# Tuning a nanobody against the molybdopterin synthase small subunit

A phenylalanine offers its ring from a strand of our target, the molybdopterin synthase small subunit of an unclassified Candidatus Bathyarchaeota archaeon. The binder is a 112-residue nanobody. All structures here are computer models, and every effect on binding is predicted from them, not measured.

Target: MFDLRVKVKAYATIRDAIGASVEVRLHEGASVKDLLNELTRSHGKSSSERVLDQSGGLLPYVKLLVNGRDIDLLNRLETKLKDGDEVALFPPVGGG

Starting nanobody: EVQLVESGGGLVQAGGSLRLSCVASGISLSGLALAWYRQPPGNERDWVATIIEDHTMYADSVKGRFTVSRDNAKNTLYLQMNSLEPEDTATYYCWDSFNKIWGQGTLVTVSS

In silico complex, binder last:
Amino acid sequence: MFDLRVKVKAYATIRDAIGASVEVRLHEGASVKDLLNELTRSHGKSSSERVLDQSGGLLPYVKLLVNGRDIDLLNRLETKLKDGDEVALFPPVGGG
Amino acid sequence: EVQLVESGGGLVQAGGSLRLSCVASGISLSGLALAWYRQPPGNERDWVATIIEDHTMYADSVKGRFTVSRDNAKNTLYLQMNSLEPEDTATYYCWDSFNKIWGQGTLVTVSS
Repeated sequence: MFDLRVKVKAYATIRDAIGASVEVRLHEGASVKDLLNELTRSHGKSSSERVLDQSGGLLPYVKLLVNGRDIDLLNRLETKLKDGDEVALFPPVGGG
Repeated sequence: EVQLVESGGGLVQAGGSLRLSCVASGISLSGLALAWYRQPPGNERDWVATIIEDHTMYADSVKGRFTVSRDNAKNTLYLQMNSLEPEDTATYYCWDSFNKIWGQGTLVTVSS
């Protein structure tokens, strides 16, 4: 079975919820949405509340980059992932 | 009013170097995720580099040749470009993902 391995780096308050760096395995053809669902499954409800709204969309103040590229400039949650991709999650405000 | 203004572009021979600057006004760059993109003539805007805190990421085509950095005291984002190639010819833009704003761009032309 072919799995995609995606490295997720989290910053600020998201780091507190899921750790600074975590590797996530996904099926071939997986999207950012699939990644977020897997992070919720593996880290539970508190992680999802720091990243996703109640509808399963990304919270308005959370930014997600795929290999440094903002998904707002790509296909947002439908953006496809590849093996070895690096995903950065961070709130728009730094600090504490 | 929030503005990003790029500078430092110009004509340079292949193998040469340039340093681009992106000066912000109306906002502090501290704590933001900042990126450089470039638009080659007749093509779409392509990602070049991103900096988040101290973490930097680069497109494969520029890795090892370009360095992104920032100086919070000067509220400025930099792109050091070394070993320039004709394929690097483009208008270079800085991008602030939080405010979803682009700078006006600075043209880099690399001659063979």

Numbering runs sequentially along each chain, with no antibody scheme. That phenylalanine is the target's F90, and the nanobody's CDR1 and CDR2 meet it. CDR2 also reaches target Y11, while CDR3 and the framework cover the target loop from N67 to L73. Each candidate is compared with the reference, the best design so far.

## 1. S30K/H55Q/N99R

The S30K/H55Q/N99R variant is predicted to bind more weakly than the reference. In CDR2, Q55 still touches target Y11 but lacks the histidine's hydrogen bond to target E86. Positions 30 and 99 make no steady contact before or after, so that lost bond is a plausible cause, though untested alone.

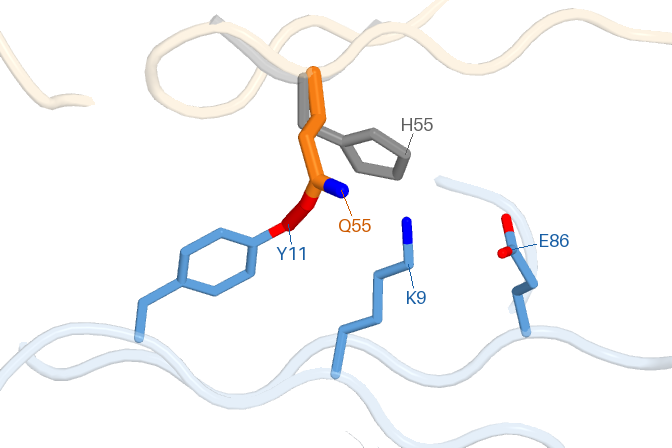
H55Q near target K9, Y11 and E86, with the old side chain gray, the new one orange and target residues blue. These views use one predicted model apiece and draw its polar contacts as dashes; a bond that most other predictions lack is treated as absent in the text.

## 2. E53D/K100R

With E53D/K100R, the modelled grip neither tightens nor loosens. The shorter D53 in CDR2 loses the salt bridge to target R15 and only grazes Y11. In CDR3, R100 keeps the bridge to target D72 but lies near positive R76 as well as K63. Binder L32 picks up target V93, perhaps offsetting the losses. The reference stays.

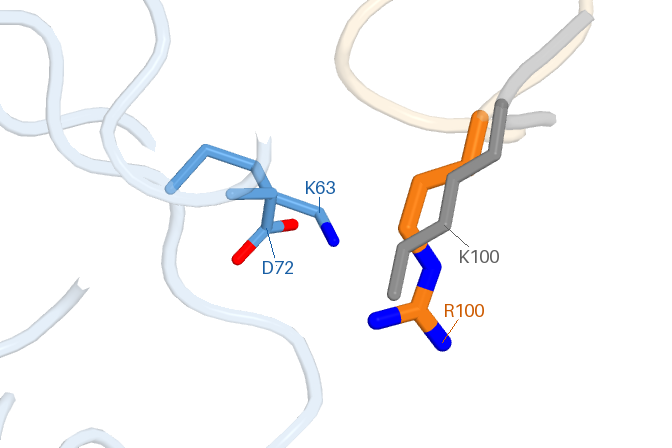
K100R beside target K63 and D72.

## 3. L32E/T50K

L32E/T50K is predicted to be strongly unfavorable for binding, and the model cannot place the nanobody reliably. L32 in CDR1 had no steady contact, but T50 in CDR2 sat against target G68 and hydrogen-bonded to its backbone. A long, charged lysine may not fit there, although L32E could contribute too.

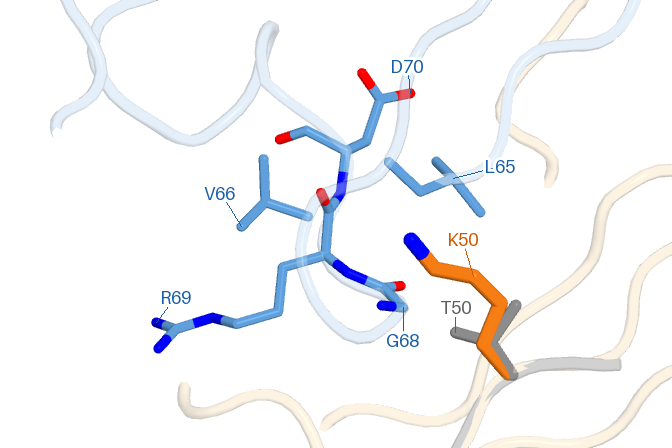
T50K laid onto the earlier pose, near target L65, V66, G68, R69 and D70.

## 4. W95N

The computed verdict on W95N is an impaired binder. The CDR3 tryptophan rests against target L73, whereas asparagine holds no steady contact and the pose shifts. The leucine seems to need a broad, nonpolar partner.

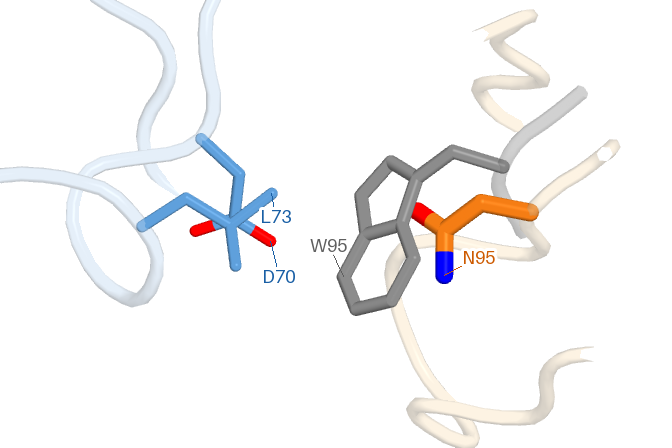
W95N beside target D70 and L73.

## 5. H55D

The H55D variant is expected to gain affinity. The histidine touched target Y11 and hydrogen-bonded to E86. Aspartate instead forms a salt bridge with target K9 and a hydrogen bond with Y11, apparently a better use of this polar patch. H55D enters the reference.

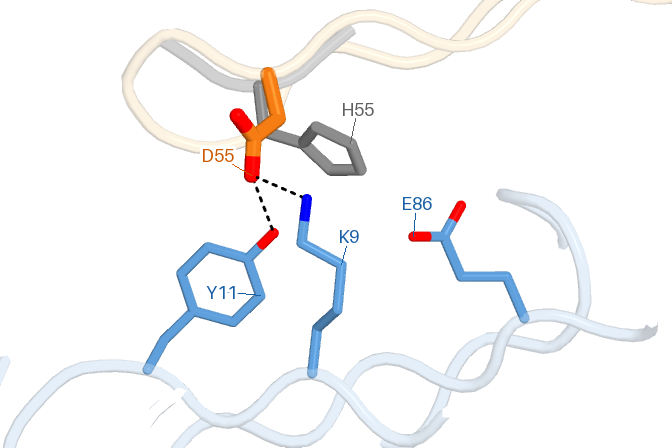
H55D among target K9, Y11 and E86.

## 6. I52L

For I52L, the predicted strength of binding holds about level. This CDR2 isoleucine touches target Y11, L65 and F90. Leucine keeps the aromatic partners but loses L65, while binder W95 gains a hydrogen bond to target D70. The reference retains I52.

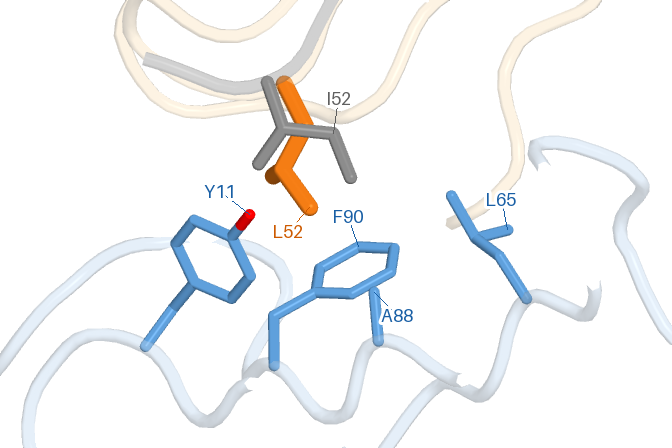
I52L facing target Y11, L65, A88 and F90.

## 7. A33L/W95M

The A33L/W95M variant binds more weakly than the reference in the prediction. In CDR1, L33 adds target K63 and L65 to alanine's contact with F90, and binder F98 gains contacts too. But M95 loses target L73, as asparagine did, which probably outweighs the additions.

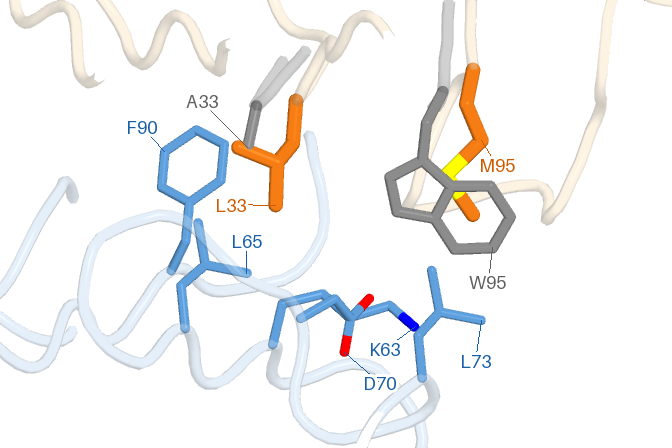
A33L and W95M with target K63, L65, D70, L73 and F90.

## 8. T50D/I52F

With T50D/I52F, the predicted grip loosens drastically, and no trustworthy pose emerges. Aspartate puts a charge where threonine met the backbone of target G68. Phenylalanine brings a bulky ring to isoleucine's place against target Y11, L65 and F90. Either could disrupt the fit.

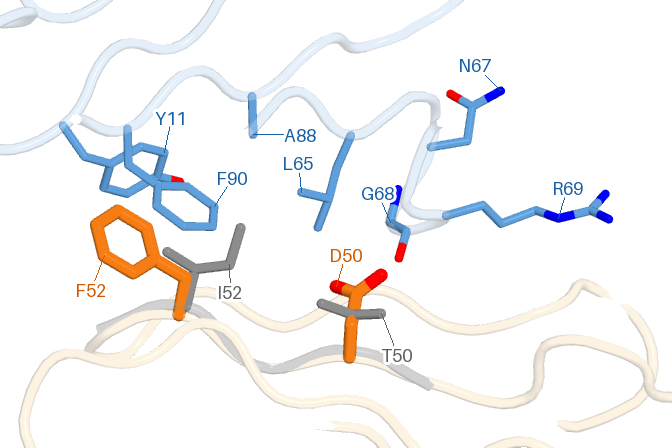
T50D and I52F laid onto the earlier pose, near target Y11, L65, G68 and F90.

## 9. L32I/A33P

L32I/A33P is predicted to favor binding. I32 reaches target V93, where leucine had no steady contact, and P33 keeps alanine's contact with target F90. Proline may also stiffen CDR1 against this nonpolar surface, but the two effects cannot be separated. Both substitutions join H55D in the reference.

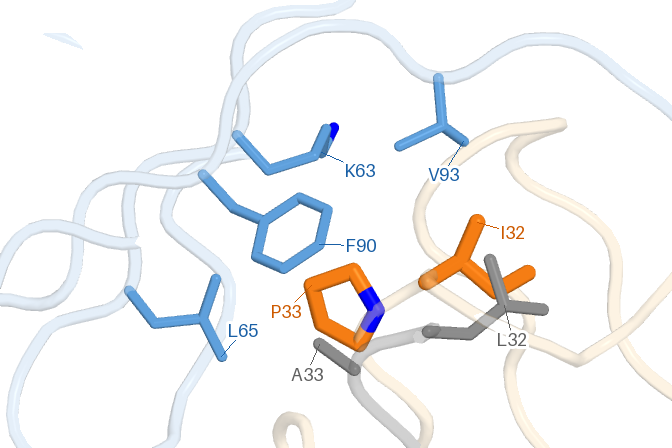
L32I and A33P near target K63, L65, F90 and V93.

## 10. P33A/D55F

P33A/D55F is modelled as a severely impaired binder. F55 lies against target Y11 and F90 but gives up the K9 salt bridge and the Y11 hydrogen bond. The pose shifts, A33 loses target F90, and binder T50 and E53 slip from their resting places on G68 and Y11. Added aromatic contact does not appear to compensate.

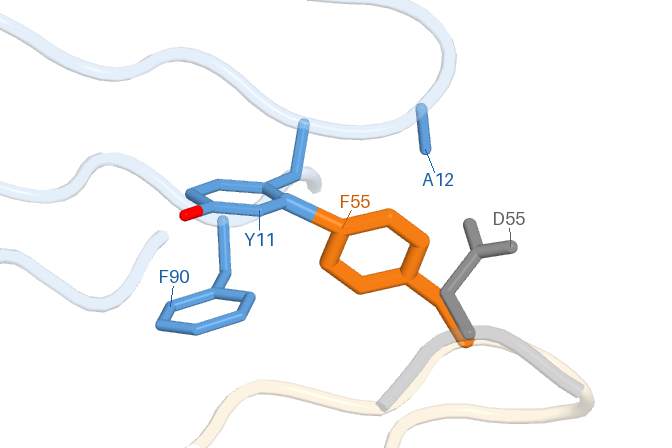
D55F near target Y11, A12 and F90, with the old binder laid onto the new pose.

## 11. S30R/F98T/N99R

The S30R/F98T/N99R variant is predicted to gain affinity. Neither arginine makes steady contact, and T98 in CDR3 touches target V93 just as phenylalanine did, so their own contacts do not explain the gain. Elsewhere, binder I32 meets target F90, S97 hydrogen-bonds to target D70, and M57 moves from target G68 to N67. All three substitutions are carried forward.

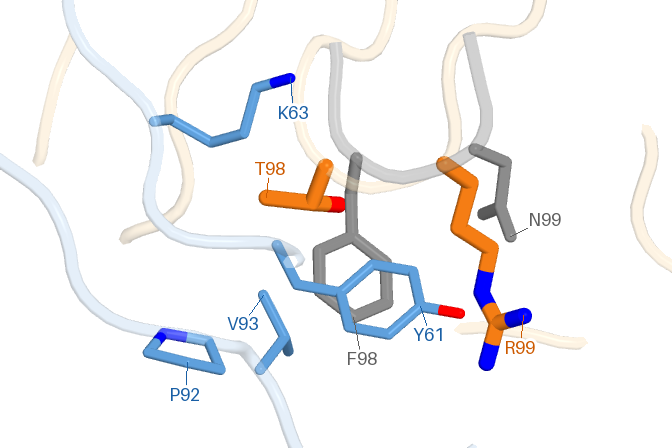
F98T and N99R near target Y61, K63, P92 and V93.

## 12. E53Q/D55E/S97P

For E53Q/D55E/S97P, the computed strength of binding shrinks sharply. Q53 loses the salt bridge to target R15. E55 keeps its bonds to target K9 and Y11 but comes close to the like-charged E86. In CDR3, P97 loses serine's hydrogen bonds to target K63 and D70, as proline has neither a backbone NH nor a hydroxyl. CDR1 contacts fray too, and no single cause can be picked out.

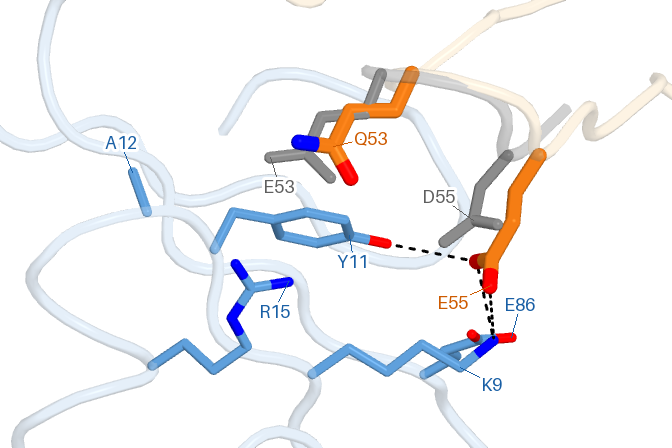
E53Q and D55E near target K9, Y11, A12, R15 and E86.

## 13. P33R/I52V/D55N

The P33R/I52V/D55N variant is predicted to bind far more weakly than the reference. R33 leaves target L65 and F90 and hydrogen-bonds to the backbone of Y61 and P91. The smaller V52 retains only target F90, and neutral N55 loses the K9 salt bridge and Y11 hydrogen bond. The pose shifts, suggesting that the new bonds cannot replace the original fit.

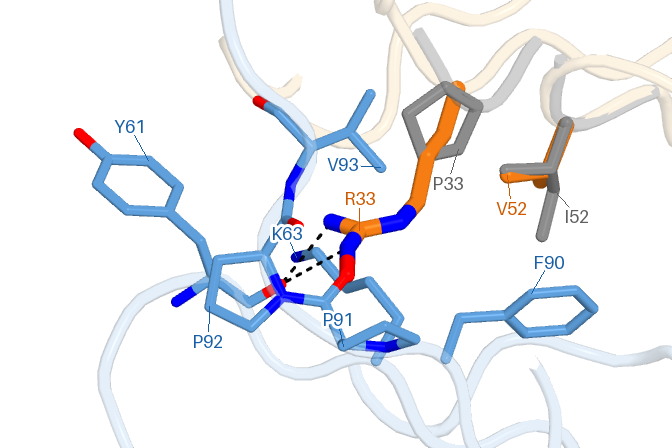
P33R and I52V near target Y61, K63, F90 and P91, with the old binder laid onto the new pose.

## 14. I52L/W95H

With I52L/W95H, the modelled grip loosens greatly. L52 again loses target L65, and H95 only brushes target D70 and L73, both of which tryptophan engaged. Binder W47 and D55 also lose hydrogen bonds to target G68 and Y11. Since I52L alone was neutral in an earlier reference, W95H is the likelier cause.

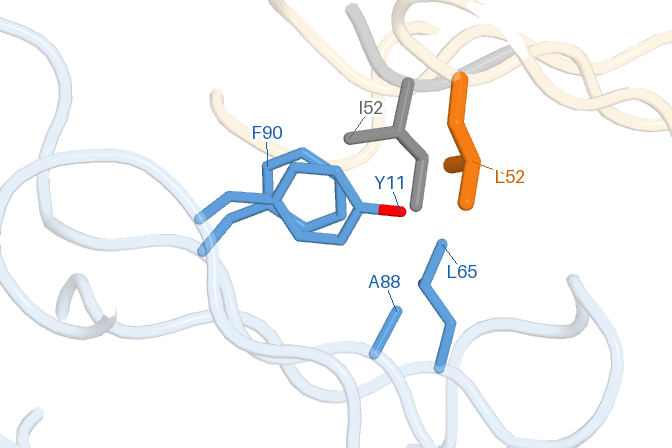
I52L beside target Y11, L65, A88 and F90.

## 15. I52P/W95H

I52P/W95H is computed to be highly unfavorable for binding. P52 keeps target F90 but loses Y11 and L65. H95 touches target L73 this time, yet lacks the hydrogen bond to D70, and CDR1 loses contacts with target F90 and L65. The smaller side chains probably leave both nonpolar patches poorly covered.

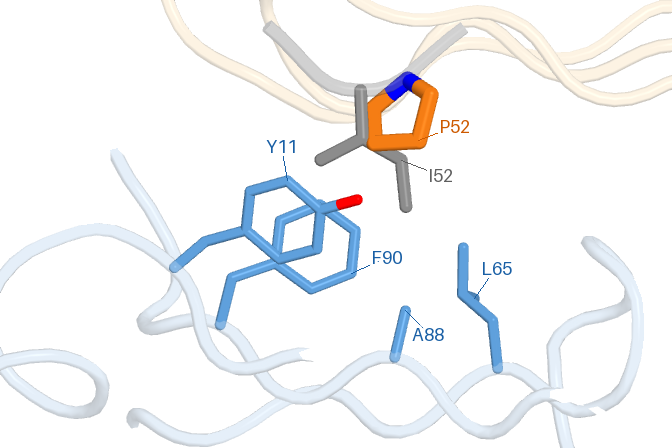
I52P beside target Y11, L65, A88 and F90.

## 16. G31T/P33D/D55E

The predicted verdict on G31T/P33D/D55E is a badly impaired binder. In CDR1, position 31 trades a glancing touch on target F90 for one on V93, and D33 leaves L65 and F90 for V93. The pose shifts, and E55 lies against target Y11 and F90 without the K9 salt bridge. A charge at position 33 plausibly suits the nonpolar patch poorly, though it is not tested alone.

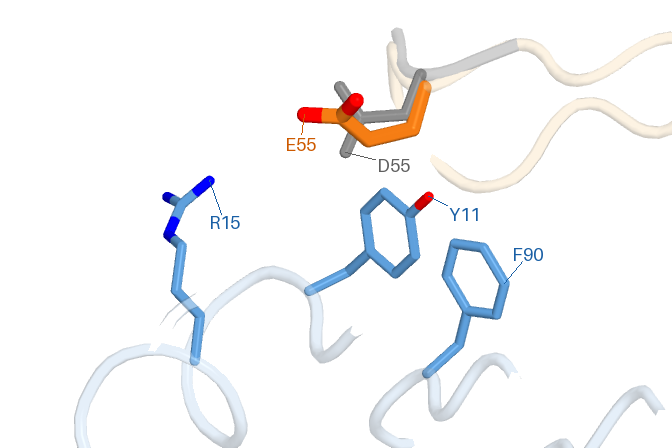
D55E near target Y11, R15 and F90, with the old binder laid onto the new pose.

## The resulting design

Candidate 11 is the best overall, carrying S30R/L32I/A33P/H55D/F98T/N99R. It is predicted to bind far better than the start, with moderate confidence in the modelled interface.

Final nanobody: EVQLVESGGGLVQAGGSLRLSCVASGISLRGIPLAWYRQPPGNERDWVATIIEDDTMYADSVKGRFTVSRDNAKNTLYLQMNSLEPEDTATYYCWDSTRKIWGQGTLVTVSS

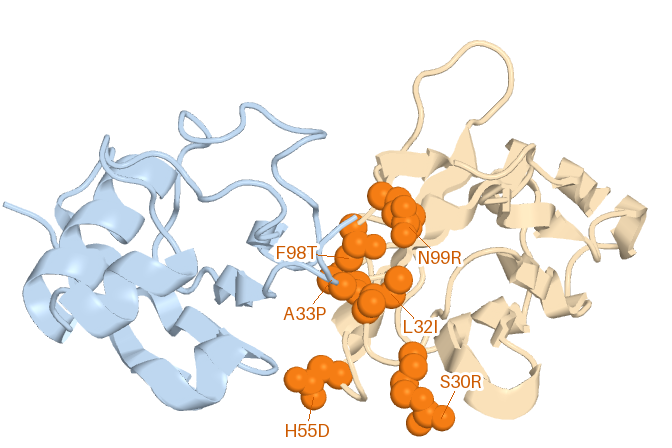
The final complex, with the target pale blue, the binder pale orange and side chains that differ from the start as orange spheres.

## What this target wants

The predictions favor compact, nonpolar side chains over target F90 and L65: binder I32 and P33, with isoleucine or perhaps leucine at 52. Target L73 is best served by W95, alongside framework Y37 and W102.

Around these patches, the models favor aspartate at 55 for target K9 and Y11, the clearest gain from a single substitution. The best design also keeps W47 and T50 bonded to the backbone of target G68, S97 bonded to K63 and D70, and K100 paired with D72. The bridge from E53 to target R15 looks more dispensable, and R30, T98 and R99 earn credit only as a group.

The predictions argue against shrinking W95, placing a charge at 33 or 50, putting proline at 52 or 97, and replacing D55. Most of these warnings come from combined substitutions, so they are less certain for any one position.